Fitting a nanobody to a DUF779 domain-containing protein

The site on this DUF779 domain-containing protein from Actinomycetes poses a mixed chemical problem. Its strands and loops set hydrophobic side chains beside aspartates and exposed backbone, so a binder must cover nonpolar surface while accommodating polar groups. All structures and binding outcomes here are computational predictions, not experimental measurements.

Target: MDPRPLTPRERAVLDALLDSTDGTLRSQAAGVRVVGTCGCGCPSIDFEPGYGLGMTVRADAVVRGTPAGLFLYSVKDQRRGEVLGGIEWDSVEDTDPPEFPSPDLLDIPPRR

Starting nanobody: EVQLVESGGGLVQAGGSLRLSCVASGITLGNGLMAWYRQPPGNERDWVATILRDVTGYADSVKGRFTVSRDNAKNTLYLQMNSLEPEDTATYYCWDNQNRIWGQGTLVTVSS

Predicted complex (target, then binder):
Amino acid sequence: MDPRPLTPRERAVLDALLDSTDGTLRSQAAGVRVVGTCGCGCPSIDFEPGYGLGMTVRADAVVRGTPAGLFLYSVKDQRRGEVLGGIEWDSVEDTDPPEFPSPDLLDIPPRR
Amino acid sequence: EVQLVESGGGLVQAGGSLRLSCVASGITLGNGLMAWYRQPPGNERDWVATILRDVTGYADSVKGRFTVSRDNAKNTLYLQMNSLEPEDTATYYCWDNQNRIWGQGTLVTVSS
């Protein structure tokens, strides 16, 4: 897939998730592009190529009033260290939305 | 064999409390998305609560009264149900999204 900019919704969700983190990956947010999506029709987006790198969850959210959740993850790059990896959609239902919900509908735990 | 086993159901008066347990055997529960659902007699199964790592979400009808939690050391998902109402009468099922399996259910009957 050719890289594309994040949509306004994708950008808003990324920013909301990063606000719940310790901030160490925040400086990367401006430079990320969508380089992959899931083939399943869910709104998951990848910022890095899918080559076997370890995934570390950085923030979680549940979608208010639904069984669905999503999470921000990082991946380890041998040269760049920890980099933003993507946002994964996680749902128990077969009807995935075409885009992420508004951050107003996400319950994201406060930064500790 | 791989299975989820719910327990803790029973007969309780309105205003009472119950704690449901969902113990996994043959698999190790991870930090992925798990959920509680319920099926009232003669009705379809309804979502109750979701947990993703440490983030929780609830259906409006139970919010403030029910609490979902997970103890990975005991391989167990819990549902604490307080201020029970007759409308909470149902068979309660746990769902493990990572392994795509349901438990067998435990019956909760709330009498007025």
């Amino acid at each position: 897939m050719d890289p594309r900019p994040l949509t306004p919704r994708e950008r808003a969700v990324l920013d909301a998730l990063l606000d719940s983190t310790d901030g160490t990956l925040r400086s990367q947010a401006a430079g990320v592009r969508v380089v992959g999506t899931c083939g399943c029709g869910c709104p998951s987006i990848d910022f890095e190529p899918g080559y076997g790198l370890g995934m570390t969850v950085r923030a979680d959210a549940v979608v208010r009033g639904t069984p669905a959740g999503l999470f921000l993850y990082s991946v380890k790059d041998q040269r760049r260290g920890e980099v933003l990896g993507g946002i994964e959609w996680d749902s128990v239902e077969d009807t995935d939305p075409p885009e992420f919900p508004s951050p107003d509908l996400l319950d994201i735990p406060p930064r500790r | 064999e791989v299975q989820l086993v719910e327990s803790g159901g029973g007969l309780v008066q309105a205003g009472g409390s119950l704690r449901l347990s969902c113990v996994a055997s043959g698999i190790t529960l991870g930090n992925g998305l798990m959920a509680w659902y319920r099926q009232p007699p003669g009705n379809e199964r309804d979502w109750v609560a979701t947990i993703l790592r440490d983030v929780t979400g609830y259906a409006d009808s139970v919010k403030g009264r029910f609490t979902v939690s997970r103890d990975n050391a005991k391989n167990t998902l819990y549902l604490q149900m307080n201020s029970l109402e007759p409308e909470d009468t149902a068979t309660y099922y746990c769902w493990d999204n990572q392994n795509r399996i349901w438990g067998q259910g435990t019956l909760v009957t709330v009498s007025s």

Numbering is sequential along each chain and follows no antibody scheme. At the start, the binder's CDR2 lies against target D60 and its surroundings, while CDR1 and CDR3 meet target D90 and V92. Each variant makes one change to the parent, the best design so far.

Variant 1. L52R, in CDR2, scores far below the parent. Binder L52 rests against target D60 and G69, whereas with arginine the model finds no reliable binding arrangement. A long, charged side chain probably fits poorly here, even with an aspartate nearby.

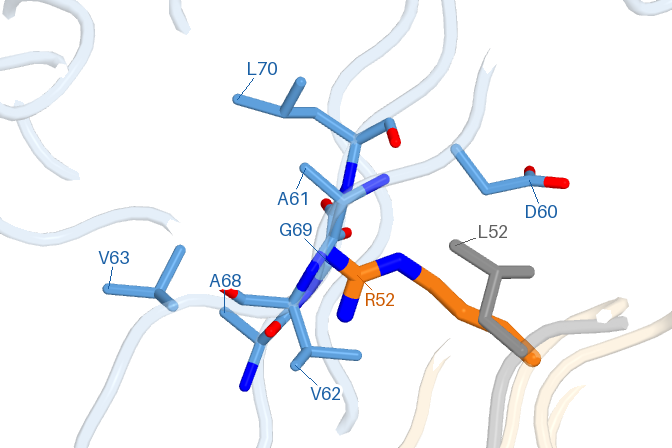
L52R laid onto the parent's pose near target D60 and G69, with the old side chain gray, the new one orange and target residues blue. In every panel, a dashed line is a polar contact in that particular model; a bond that most other predictions lack is treated as absent in the text.

Variant 2. With T50Q, also in CDR2, the modelled interaction gets much weaker. Binder T50 touches target P67 and hydrogen-bonds to its backbone, but the glutamine variant cannot be placed with confidence. Glutamine can hydrogen-bond too, so its extra length may be the obstacle.

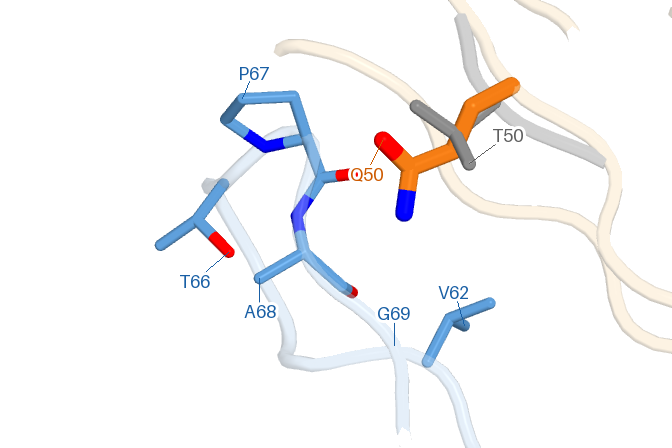
T50Q laid onto the parent's pose near target V62, T66 and P67.

Variant 3. W95Y, in CDR3, is expected to help and becomes the parent. Both rings lie against target V92, so the contacts do not explain the gain.

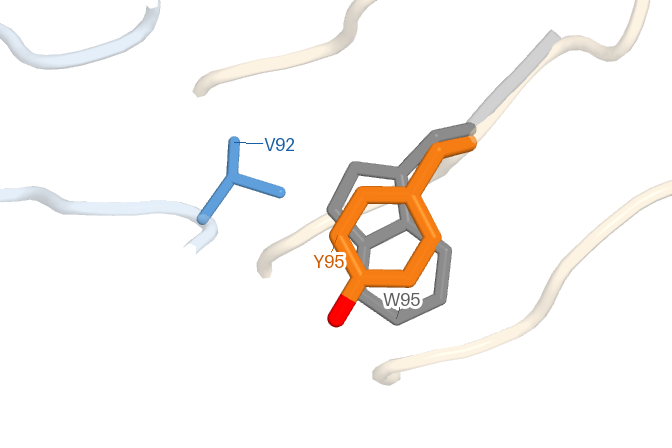
W95Y beside target V92.

Variant 4. D54R, in CDR2, is much less likely to bind, by the model. Binder D54 has no lasting target contact in this parent, yet reversing its charge leaves the complex without a dependable pose. Repulsion from nearby target R111 and R112 is one possible cause.

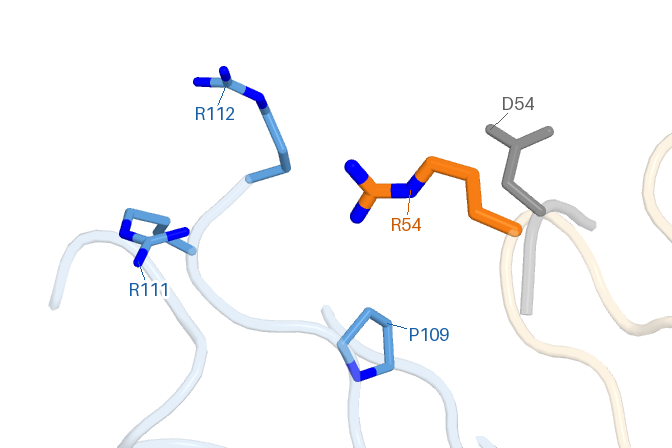
D54R with target P109, R111 and R112.

Variant 5. Y58R, in CDR2, scores below the parent. Binder Y58 only grazes target G65, and arginine keeps no consistent contact. So small a difference hardly explains the decline.

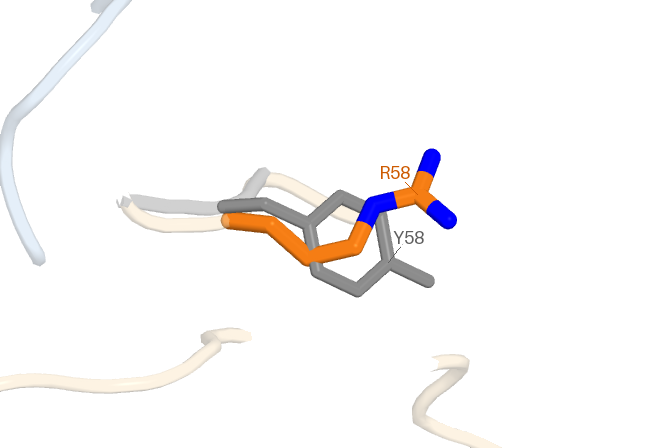
Y58R, with no target residue close enough to be drawn.

Variant 6. L52F is expected to be a far weaker binder. The parent's leucine sits against target G69, while phenylalanine yields no convincing complex. Being hydrophobic is evidently not enough, and a broad, rigid ring may be too much for this space.

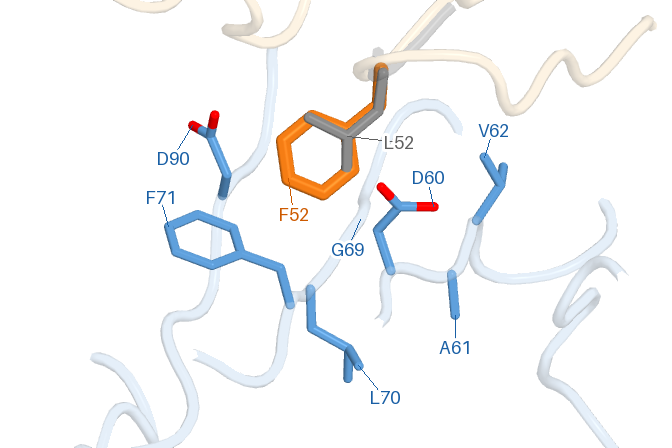
L52F with target D60, G69, L70 and F71.

Variant 7. R53K, in CDR2, is expected to hurt greatly. Binder R53 lies against target V57, D60 and F71 and forms a salt bridge with D60. Lysine keeps the charge, but the model cannot settle on a pose. Arginine's broad, flat end may supply packing that lysine cannot.

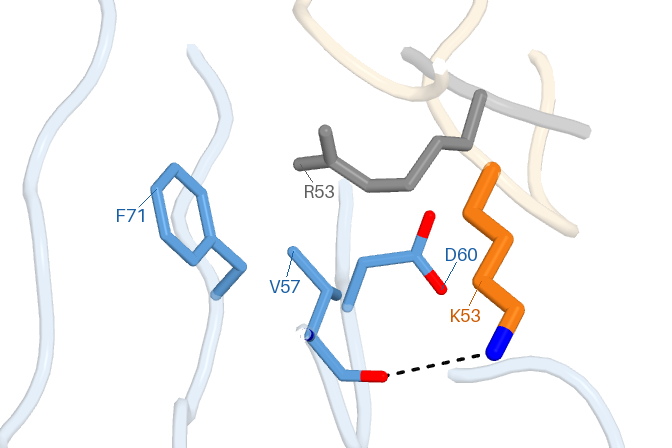
R53K with target V57, D60 and F71.

Variant 8. The modelled interaction gets weaker with L52G. Leucine's contact with target G69 gives way to a faint touch on D60. Binder L33 now covers G69, and binder R53 gains hydrogen bonds to target D60 and the backbone of target R58, though it stops packing against D60. Binder T50 loses both its packing and its hydrogen bond at target P67. The rearrangement apparently fails to make up for the missing side chain.

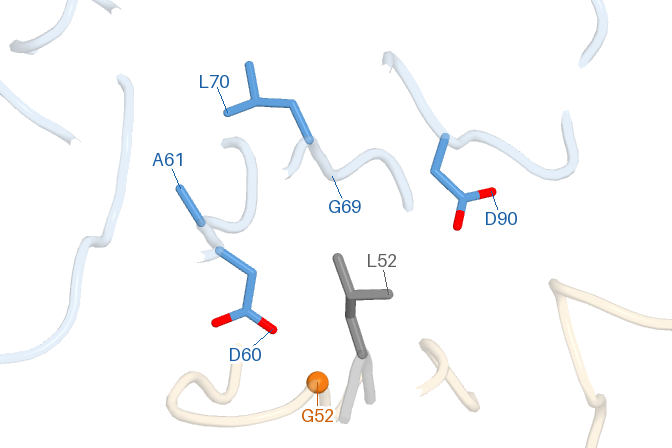
L52G with target D60, A61 and G69.

Variant 9. V55A, in CDR2, scores above the parent and is carried forward. Valine touches target D60, A61, V62 and P109, and alanine keeps all but V62. The backbone at binder positions 53, 54 and 55 now hydrogen-bonds to D60, suggesting that a smaller side chain lets the loop settle around this aspartate. There are costs: binder R53 loses its salt bridge and packing with D60, binder D54 brings a like charge close to it, and binder T50 loses its hydrogen bond to target P67.

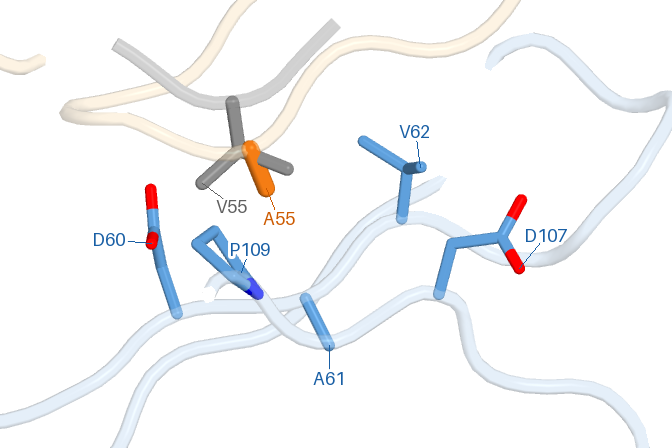
V55A with target D60, A61, V62 and P109.

Variant 10. A55T is less likely to bind, by the model. Threonine touches target A61, V62 and P109, and the backbone hydrogen bonds to D60 disappear. Binder R53 regains its salt bridge, T50 regains its hydrogen bond and D54's charge moves away from D60, yet these do not compensate. Threonine and valine both branch at the beta carbon, which may keep the loop's backbone away from D60.

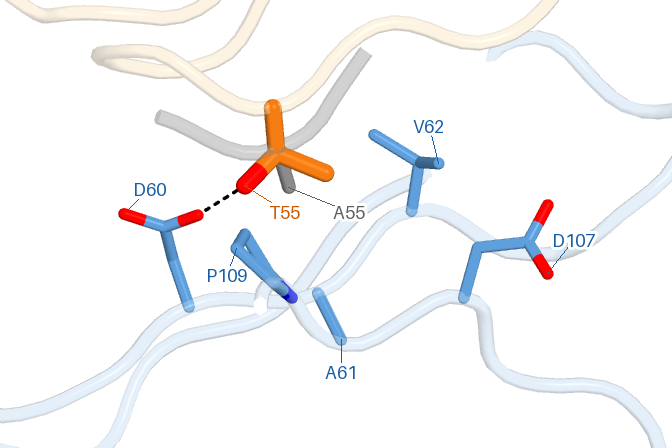
A55T with target D60, A61, V62 and P109.

Variant 11. R53F is expected to be a stronger binder and becomes the parent. The arginine, already without its salt bridge, touches target V57 and hydrogen-bonds to the V57 backbone and, through its own backbone, to D60. Phenylalanine gives up those bonds but packs against V57, D60 and F71, while binder L52 shifts from D60 to F71. Taken with the lysine result, this suggests that a flat packing surface matters more here than positive charge.

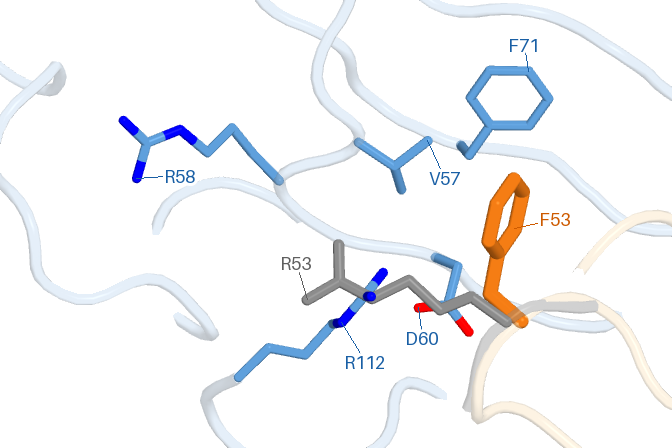
R53F with target V57, D60 and F71.

Variant 12. Y95M scores about level with the parent, so tyrosine stays. Methionine covers target V92 as tyrosine does, which suggests that this contact does not need an aromatic ring.

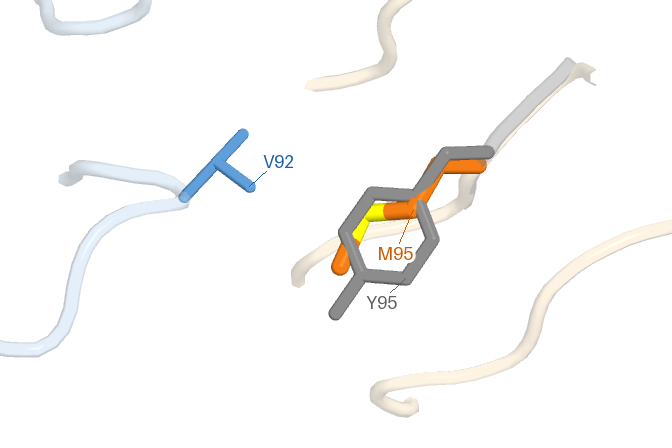
Y95M beside target V92.

Variant 13. G57Q, in CDR2, makes the modelled interaction much weaker. Binder G57 just brushes target V62, and with glutamine no trustworthy pose emerges. There may be no room for this side chain, or the loop may need glycine's backbone freedom.

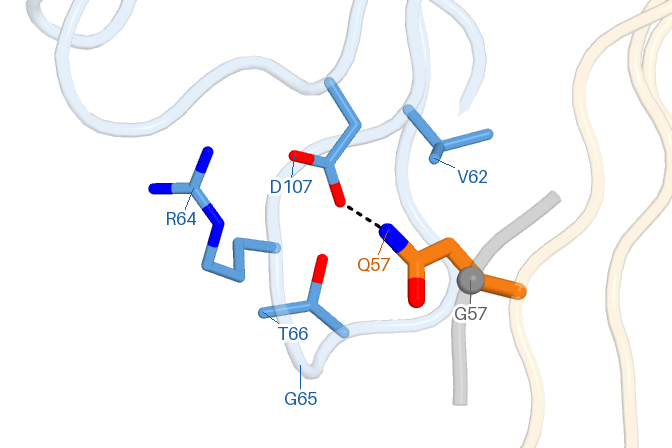
G57Q with target V62, R64, G65 and T66.

Variant 14. N97D, in CDR3, is expected to hurt. Binder N97 hydrogen-bonds to target D90 and the S91 backbone, and touches V92. Aspartate loses these contacts and puts a negative charge beside D90. The shape is nearly the same, so repulsion and the loss of the amide's hydrogen-bond donor are the likely causes.

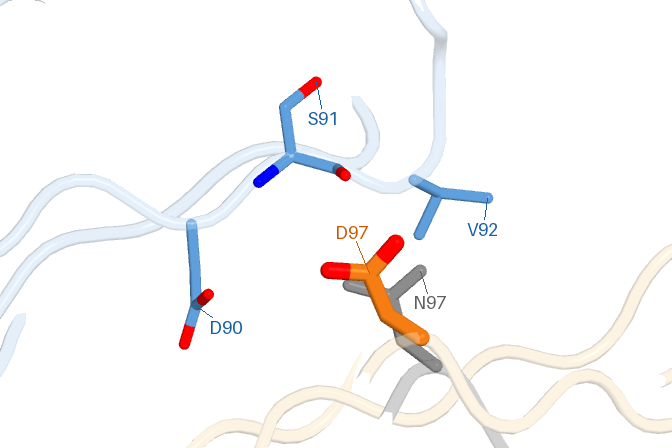
N97D with target D90, S91 and V92.

Variant 15. L52H scores below the parent. Histidine keeps leucine's contacts with target G69, L70 and F71, packs against D90, and hydrogen-bonds to D90 and the A61 backbone. Binder N97, however, loses its own bond to D90. The new bonds may not repay that loss and the cost of burying a polar ring.

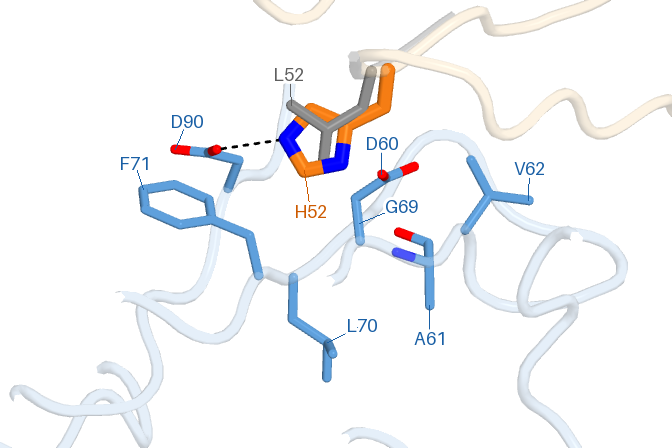
L52H with target A61, G69, L70, F71 and D90.

Variant 16. With T50V the modelled interaction gets much stronger, and the change is kept. In this parent, threonine only skims target V62, T66 and P67, whereas valine packs against V62 and P67. Binder L33 gains contact with target S91, L52 touches D60 again and the F53 backbone hydrogen-bonds to D60, while A55 loses a contact with V62. Replacing a hydroxyl that no longer bonds to the target with a methyl group plausibly suits this nonpolar patch.

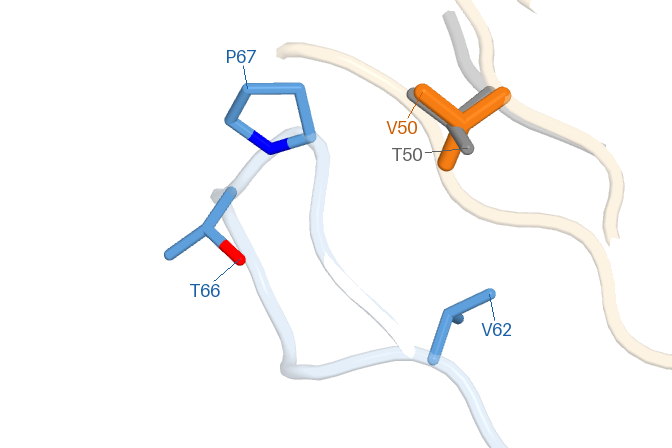
T50V with target V62, T66 and P67.

The best design overall carries T50V, R53F, V55A and W95Y. It scores far above the starting nanobody, and its interface is predicted with confidence.

Final nanobody: EVQLVESGGGLVQAGGSLRLSCVASGITLGNGLMAWYRQPPGNERDWVAVILFDATGYADSVKGRFTVSRDNAKNTLYLQMNSLEPEDTATYYCYDNQNRIWGQGTLVTVSS

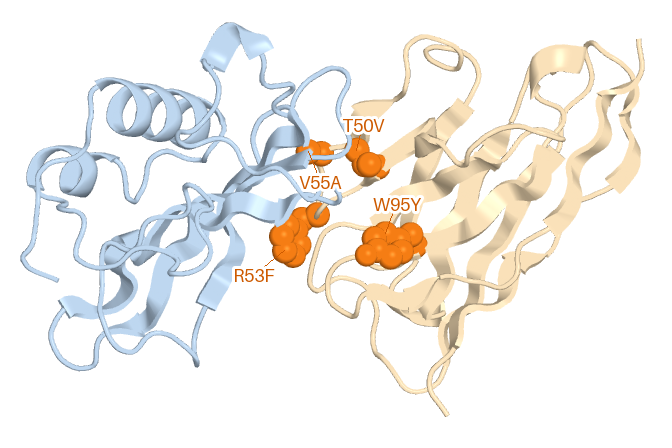
The whole final complex, with the target pale blue, the binder pale orange and the side chains that differ from the start as orange spheres.

The predictions favor a CDR2 that presents its backbone to target D60 and nonpolar side chains to the surrounding surface. That means compact valine at binder position 50 against target V62 and P67, leucine at 52 against G69, L70 and F71, a flat ring at 53 against V57 and F71, and small alanine at 55. Binder D54 is favored over arginine and forms a salt bridge with target R112 in the final model.

Around target D90 and V92, the predictions favor a neutral amide at binder position 97 and tyrosine or methionine at 95. Binder L33 and framework Y37 also cover V92, and framework W47 lies along target G65, T66 and P67, though none of these binder positions is varied.

The model disfavors glutamine at binder positions 50 and 57, lysine at 53, arginine at 54 and 58, beta-branching at 55 and aspartate at 97, along with every replacement tried for L52. Although the site is acidic, the predictions reward close fit and backbone hydrogen bonds over added positive charge.